Substitutions in a minibinder against a Methanospirillum hungatei polymerase beta-like region

The target was the DNA polymerase beta-like region from Methanospirillum hungatei.

Target sequence: MYVKNIQEIPLNNSRIKDAIERYLTLIRKKYEDRIEEFILYGSVARSENNEKSDVNLLTIGTDDSCEVEFDIIGLSFDVFMETGIDISPKYRSRKQFDEYCSFSFLQNVIHDGVRIA

Starting binder: MSISERRVLLLRFFMYFRGEIKDVTPKQMMKMSYEQLRDIAEKVVAKINVEEQPEKVQEMIKKIFN

Structure prediction before any mutation:
């Protein structure tokens, strides 16, 4: 599933949507041209979440460095402190994503995911 | 809570307290084991006043060490 805007995701929970939008805004503000896409996956993407479910987000970017990965971990905590919504971030470069896409983790992300431009 | 989940909490801890950790870069932290990160976190906790931290920060610290 592909959406241009996080608010178009078929989720009833507006607090989750608002938290994701805040998180994506923070990442794009810092890394805009180096971020290719986001993928929402896991129970929230399947509409199987409960109040204890994490919001799983994969960020795909051009950088092979760990700098983006470390920053998104910090930004996810900032969003948690602001909103109470716990976003579990993952990062892969486009190269890493393409290289490991046949492995079980990324196969699950591709199978369940909602792709956000 | 699994070891990999505790590792993510430790990295959040280090991002929040990065002013207390001047001798270790983010690149080095990403390469460290859970045990190495936990040992550094224990030293940081010993230097801070946990009771003065925001509630969500106190909860994060409890999850890391409990």
């Amino acid at each position: 599933m592909y959406v241009k805007n996080i608010q178009e995701i078929p989720l009833n929970n507006s607090r989750i949507k608002d938290a994701i939008e805040r998180y994506l805004t923070l990442i794009r503000k810092k890394y805009e041209d180096r971020i290719e896409e986001f993928i929402l996956y896991g129970s929230v993407a399947r509409s199987e979440n409960n109040e204890k479910s994490d919001v799983n987000l994969l960020t795909i970017g051009t950088d092979d460095s760990c700098e983006v990965e470390f920053d998104i971990i910090g930004l996810s905590f900032d969003v948690f402190m602001e909103t109470g919504i716990d976003i579990s971030p993952k990062y892969r470069s486009r190269k890493q994503f393409d290289e490991y896409c046949s492995f079980s983790f990324l196969q699950n992300v591709i199978h369940d995911g909602v792709r956000i431009a | 809570m699994s070891i990999s989940e505790r590792r993510v909490l430790l990295l959040r801890f280090f991002m929040y307290f990065r002013g207390e950790i001047k001798d270790v870069t983010p690149k080095q932290m990403m390469k460290m084991s859970y045990e190495q990160l936990r040992d550094i976190a224990e030293k940081v906790v010993a230097k801070i006043n946990v009771e003065e931290q925001p509630e969500k920060v106190q909860e994060m610290i409890k999850k890391i060490f409990n």

All structures and effects described here came from computation, with outcomes judged by interface scores and nothing measured by experiment.

Step 1, R12I/M60Y, came out behind the starting design in the prediction. It exchanged a charged arginine in the binder's first helix for a branched hydrophobic residue, and a methionine in the fourth helix for an aromatic one. Neither the start nor the variant could be placed reliably on the target, so no contacts explained the loss. The start remained the incumbent, meaning the best design so far.

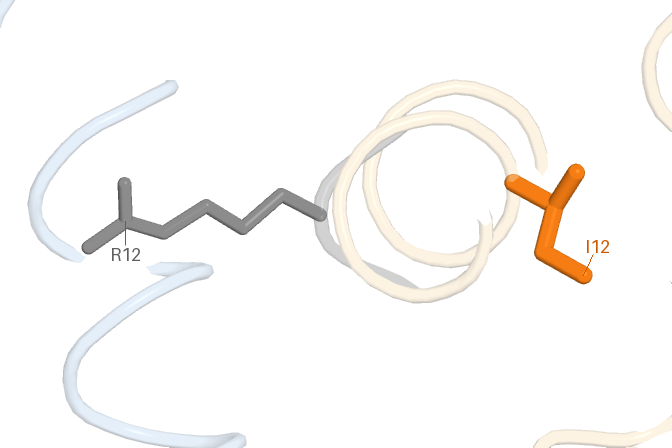
R12I with the old binder superposed on the new pose and no target residue near enough to show; close-ups use gray for the old side chain, orange for the new and blue for the target. The close-ups each come from a single predicted structure, whose polar contacts are dashed; some don't hold up in repeat predictions, and the text doesn't count them.

Step 2, K27R/K56Y, was inferior by the score. It kept the positive charge at binder position 27, in the second helix, and replaced a fourth-helix lysine with tyrosine. The binder's placement was still uncertain, and both substitutions were dropped.

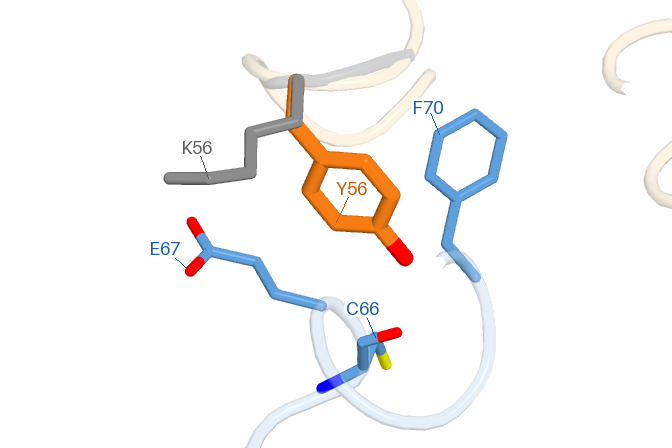
K56Y near target Cys66, Glu67 and Phe70, with the old binder superposed on the new pose.

In step 3, M15L came out behind in the prediction. Leucine kept this first-helix position hydrophobic while making it shorter and branched. With no dependable pose for either version, the cause was unclear.

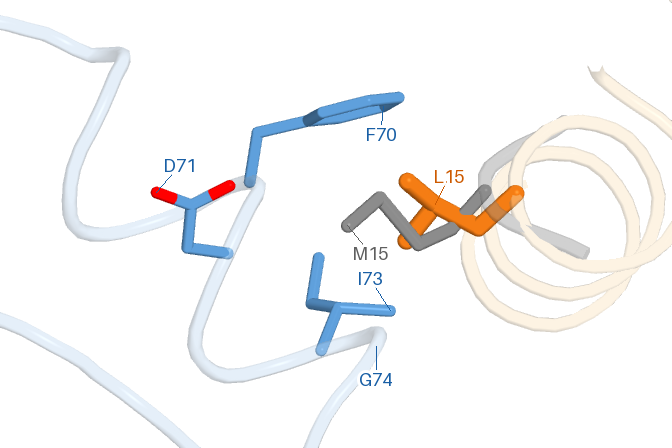
M15L beside target Phe70, Asp71, Ile73 and Gly74.

Step 4 tried R12D/K56R, which was inferior to the incumbent by the score. The pair reversed the charge at binder position 12 and preserved it at 56. No reliable interface formed, and neither substitution could be singled out.

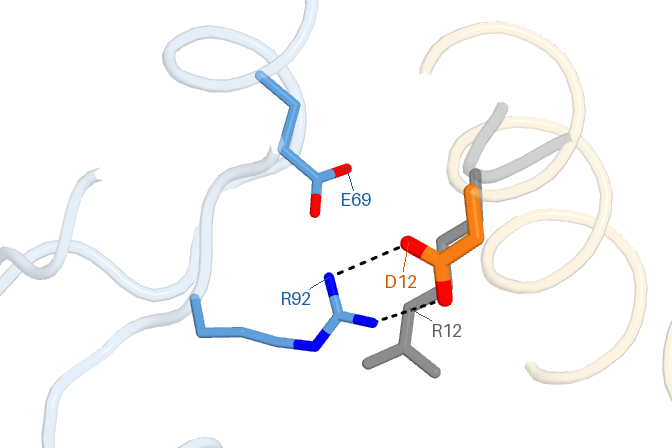
R12D near target Glu69 and Arg92, with the old binder superposed on the new pose.

K27S, in step 5, finished about level in the prediction. Trading a long, charged side chain in the binder's second helix for a small polar one left the docking unresolved, and Lys27 stayed.

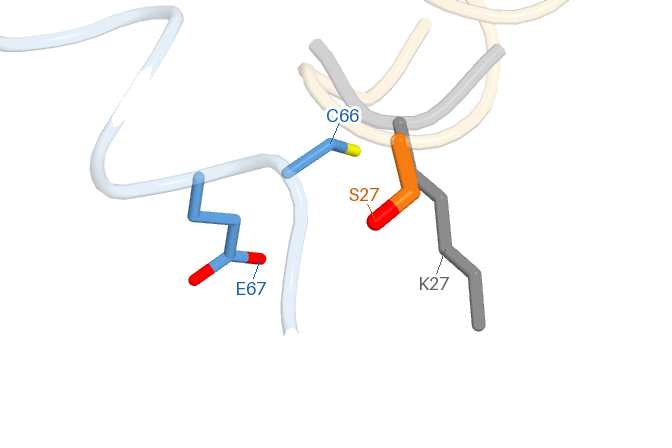
K27S with target Cys66 and Glu67.

Step 6 was F14Y, and it came out behind in the prediction. The only chemical difference was a hydroxyl on a ring in the binder's first helix. The model offered no trustworthy contacts to show why that hurt.

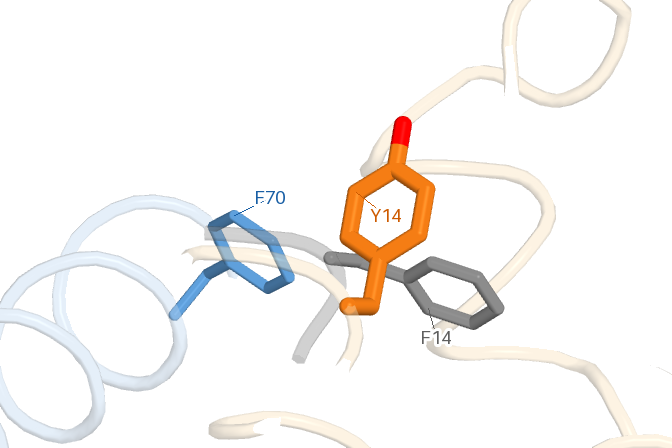
F14Y next to target Phe70.

The step 7 pair, R12Y/K56Q, was inferior by the score. It removed two positive charges from the binder in favor of an aromatic ring and a neutral amide. The binder again failed to settle on a site, and the pair was discarded.

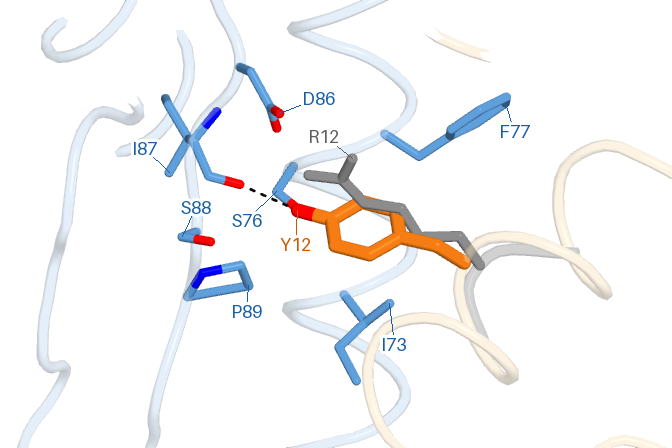
R12Y among target Ile73, Ser76, Phe77, Asp86, Ile87, Ser88 and Pro89.

With F14H/K56H, step 8 came out behind in the prediction. Histidine is smaller and more polar than the binder's Phe14, and shorter and less often charged than its Lys56. The pose was too uncertain to tell which difference mattered.

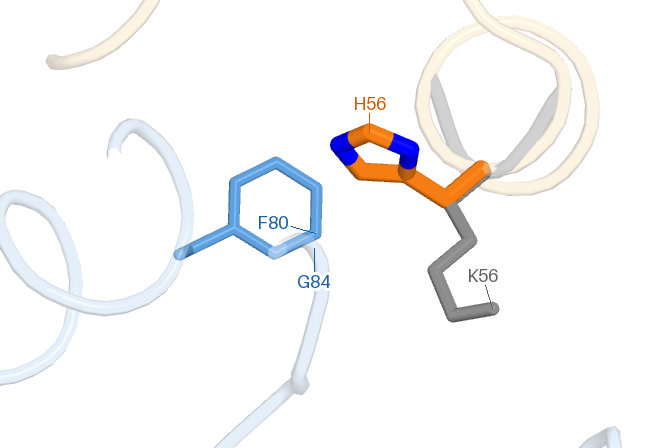
K56H near target Phe80 and Gly84, with the old binder superposed on the new pose.

Step 9, K27T/M60F, roughly tied with the incumbent by the score. This variant did have contacts to read: binder Phe60 rested against target Phe70, and binder Thr27 grazed target Phe80. Two phenyl rings are a chemically reasonable pairing, but the arrangement brought no advantage and was not kept.

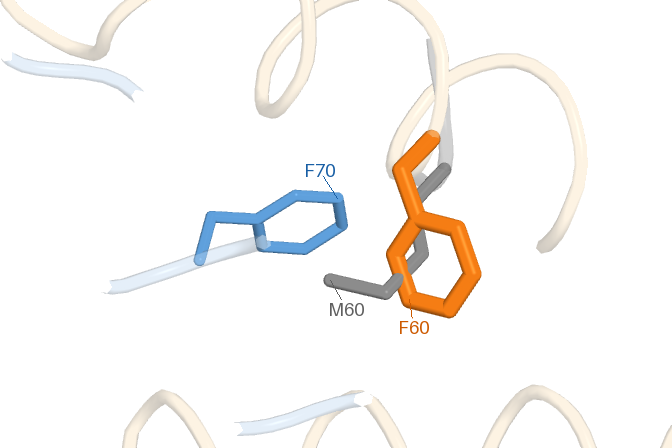
M60F against target Phe70, with the old binder superposed on the new pose.

In step 10, K56E made essentially no difference to the prediction. Reversing this charge in the binder's fourth helix did nothing to define a pose, so the lysine was retained.

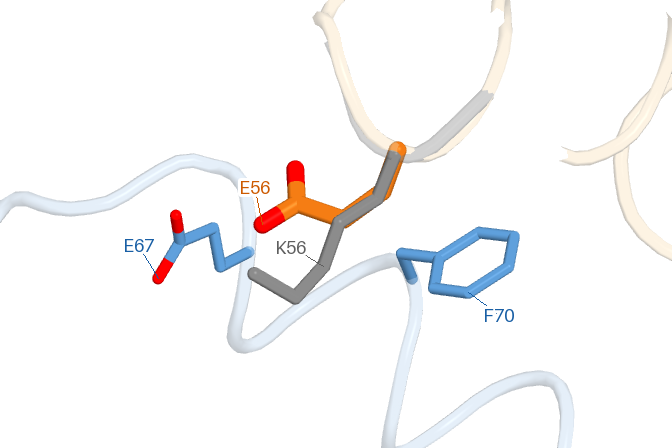
K56E near target Glu67 and Phe70, with the old binder superposed on the new pose.

Step 11 combined M15I/K56M and was inferior by the score. It put a beta-branched residue in the binder's first helix and an uncharged, flexible chain in the fourth. Without a credible interface, the result had no structural explanation.

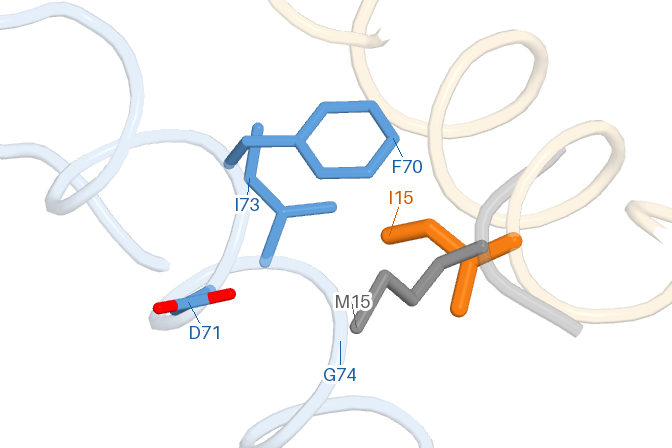
M15I beside target Phe70, Asp71, Ile73 and Gly74.

V57M, step 12, came out behind in the prediction. Lengthening this hydrophobic side chain in the binder's fourth helix left the placement in doubt, and the starting design was still the incumbent.

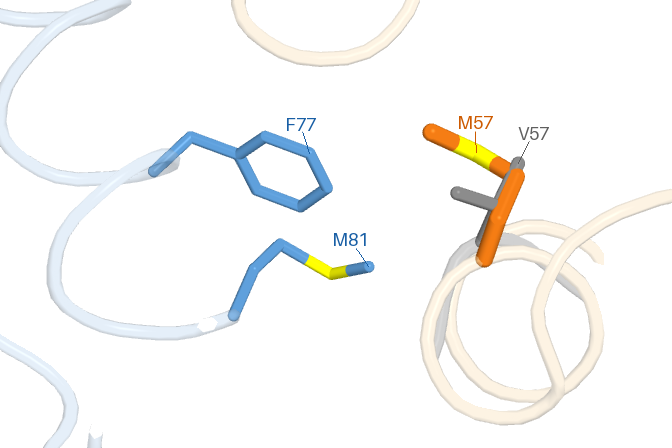
V57M with target Phe77 and Met81.

Step 13, V8F/Y16R, came out ahead in the prediction and became the incumbent. Where the start had lacked a reliable pose, the binder's first helix now made defined contacts at two points, two turns apart. Binder Phe8 lay against target Ile73 and Pro89, while binder Arg16 lay against target Phe77 and Met81.

A phenyl ring reaches farther than valine and offers more nonpolar surface, which plausibly let it bridge the target's helical Ile73 and the strand carrying Pro89. Arginine's long chain can also rest on hydrophobic residues while its charged tip stays in water. The substitutions were only tested together, so the gain belonged to the pair.

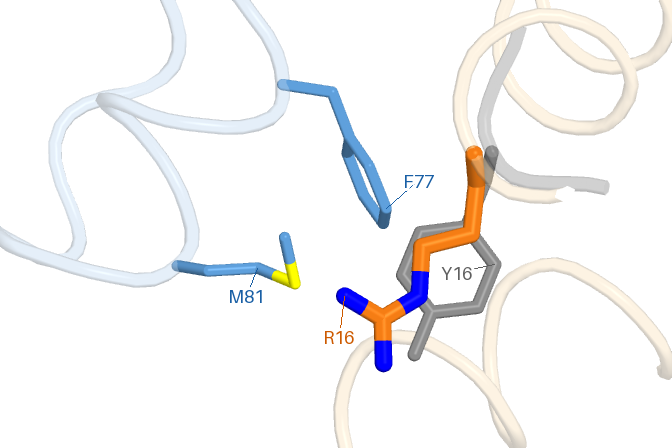
Y16R against target Phe77 and Met81.

In step 14, D39E was about even with the new incumbent by the score. This position in the binder's third helix had no persistent contact with the target as either aspartate or glutamate. A neutral result was consistent with a conservative change away from the interface, and Asp39 stayed.

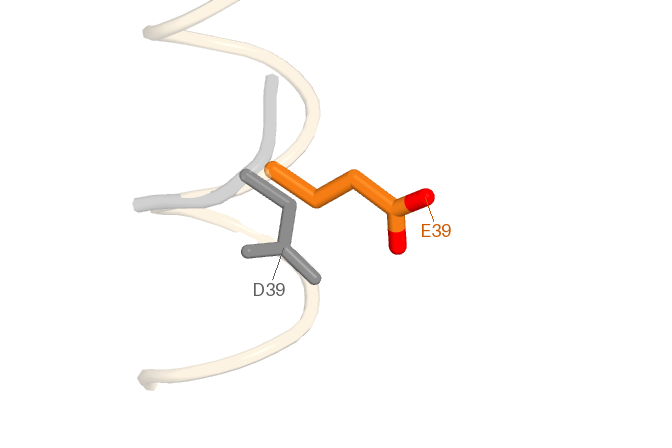
D39E, with no target residue near enough to show.

Step 15, I40V/M60L, was superior by the score, and both substitutions were carried forward. Binder position 40, in the third helix, made no lasting target contact before or after. Position 60, in the fourth, leaned on target Phe77 as both methionine and leucine.

Leucine is less flexible than methionine and may have given that ring a better defined hydrophobic partner, while valine could have altered the binder's internal packing. The contact partners at these positions were unchanged, so they neither explained the gain nor showed which substitution supplied it.

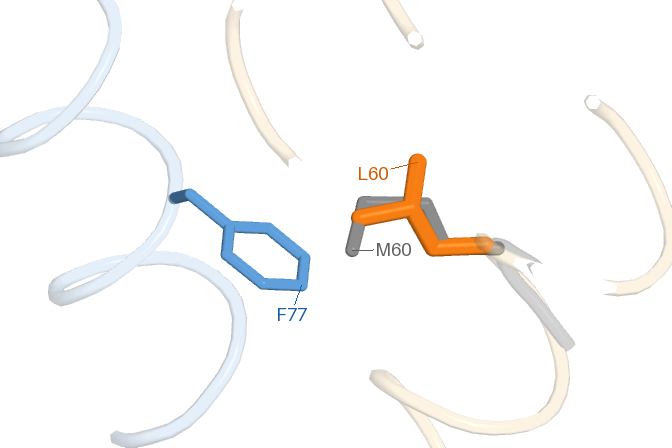
M60L against target Phe77.

M15Y, in step 16, came out far ahead in the prediction and took over as the incumbent. Binder Met15 had covered target Phe70 and Gly74, and Tyr15 kept both while reaching Asp71 as well. New contacts also appeared elsewhere: binder Arg12 met target Ser76, binder Phe14 met target Phe70, and binder Met30 met target Ile73.

This was a single substitution, so the credit was its own. Glycine has no side chain and leaves a shallow hollow on a helix. A broad, flat ring probably filled the space over target Gly74 better than methionine had, seating the neighboring binder residues more closely. Leucine and isoleucine had both been in losing variants here, which fitted a preference for a ring over hydrophobicity alone, although they were tried before the binder had a stable pose.

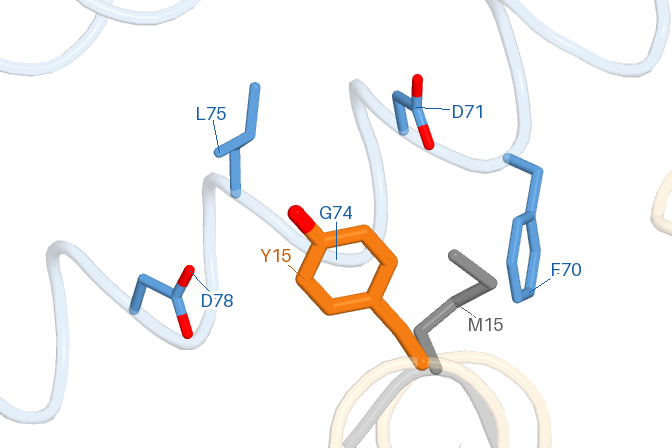
M15Y with target Phe70, Asp71, Gly74, Leu75 and Asp78.

Step 17, R12T/V57I, was far inferior by the score and was dropped. In the incumbent, binder Arg12 ran along target Ile73, Ser76 and Phe77. It also formed hydrogen bonds to Ser76 and the backbone of Ile87, plus a salt bridge with Asp86, all on the target. Binder Val57 sat against target Phe77. After the substitutions, the binder no longer had a reliable pose.

Threonine has neither the reach nor the charge to maintain that network, making the loss of Arg12 the likelier cause. The larger Ile57 might also have crowded target Phe77, and the step could not separate the two effects.

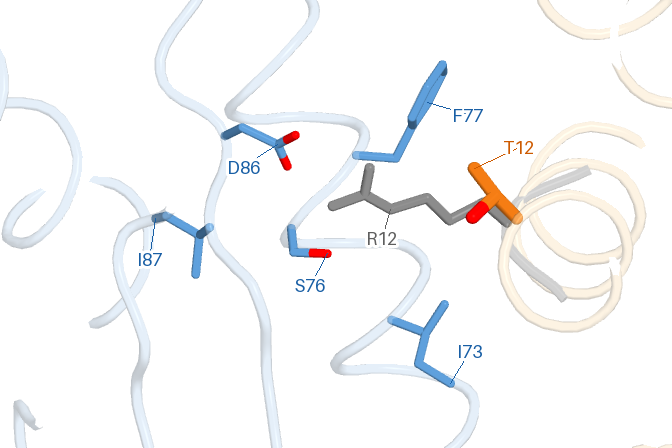
R12T with target Ile73, Ser76, Phe77, Asp86 and Ile87.

In step 18, R12E/R16E came out far behind in the prediction, leaving the incumbent in place. Binder Arg12 had held the network just described, whereas Arg16 by now only brushed target Met81. With two glutamates, the defined pose was again lost.

Glutamate at 12 would be expected to repel target Asp86 and could not donate arginine's hydrogen bonds. Extra negative charge may also have been unwelcome near a target helix bearing Asp71 and Asp78. Every variant that replaced Arg12 had lost, which pointed to a need for arginine there, though each carried a second substitution.

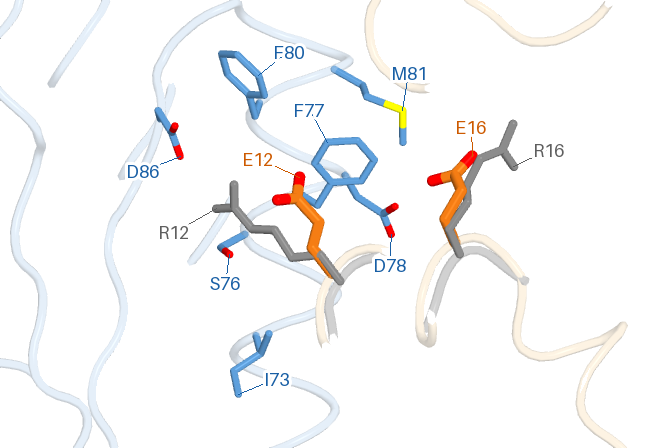
R12E/R16E superposed on the earlier design's pose, with target Ile73, Ser76, Phe77, Asp78, Phe80, Met81 and Asp86.

Step 19, L11F, finished about level by the score and was not adopted. Leucine and phenylalanine at this first-helix position both contacted target Phe70 and Ile73. Elsewhere, binder Pro26 gained a contact with target Cys66, while binder Met30 lost its contact with target Ile73. The larger ring seemed to redistribute the packing without improving it.

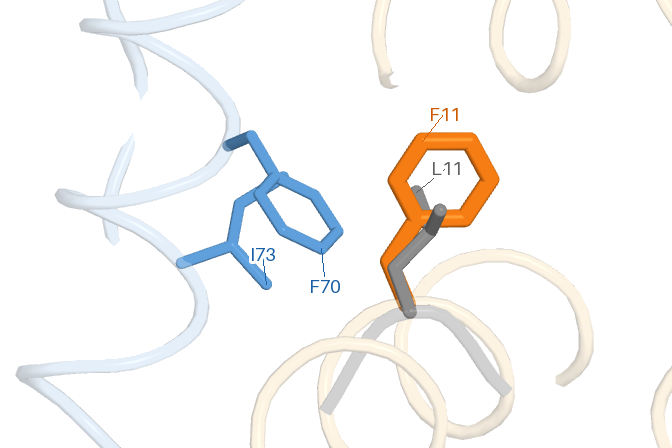
L11F against target Phe70 and Ile73.

The best design overall was the incumbent from step 16, carrying V8F/M15Y/Y16R/I40V/M60L. It came out far ahead of the start in the prediction and had a confidently modelled interface.

Final binder: MSISERRFLLLRFFYRFRGEIKDVTPKQMMKMSYEQLRDVAEKVVAKINVEEQPEKVQELIKKIFN

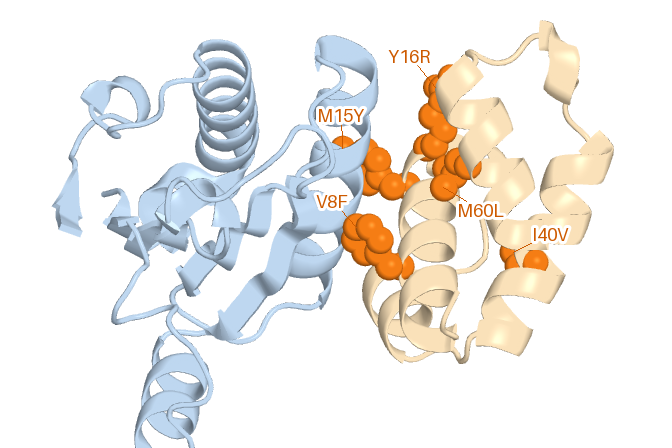
The whole final complex, with the target in pale blue, the binder in pale orange and the side chains that differ from the start as orange spheres.

The predictions favored a binder that covered the largely hydrophobic face of the target helix from Cys66 to Met81, with the binder's first helix at the center. That meant an aromatic Phe8 against target Ile73 and Pro89, a flat Tyr15 over target Phe70, Asp71 and Gly74, and a long, positive Arg12 reaching target Ser76, Asp86 and the Ile87 backbone. Binder Leu11 and Phe14 added nonpolar cover on target Phe70, and leucine was sufficient at 11.

On one flank, binder Pro26, Met29 and Met30 surrounded target Phe70, with Lys27 and Met30 reaching target Cys66. On the other, the aliphatic Val57 and Leu60 of the binder met target Phe77, and its Lys56 lay along target Phe80 and Met81. The changes the predictions most disfavored were the pairs that put a short or acidic residue at binder position 12. More weakly, since the evidence came from uncertain poses, they also argued against more polar rings at 14, branched aliphatic residues at 15 and a longer side chain at 57.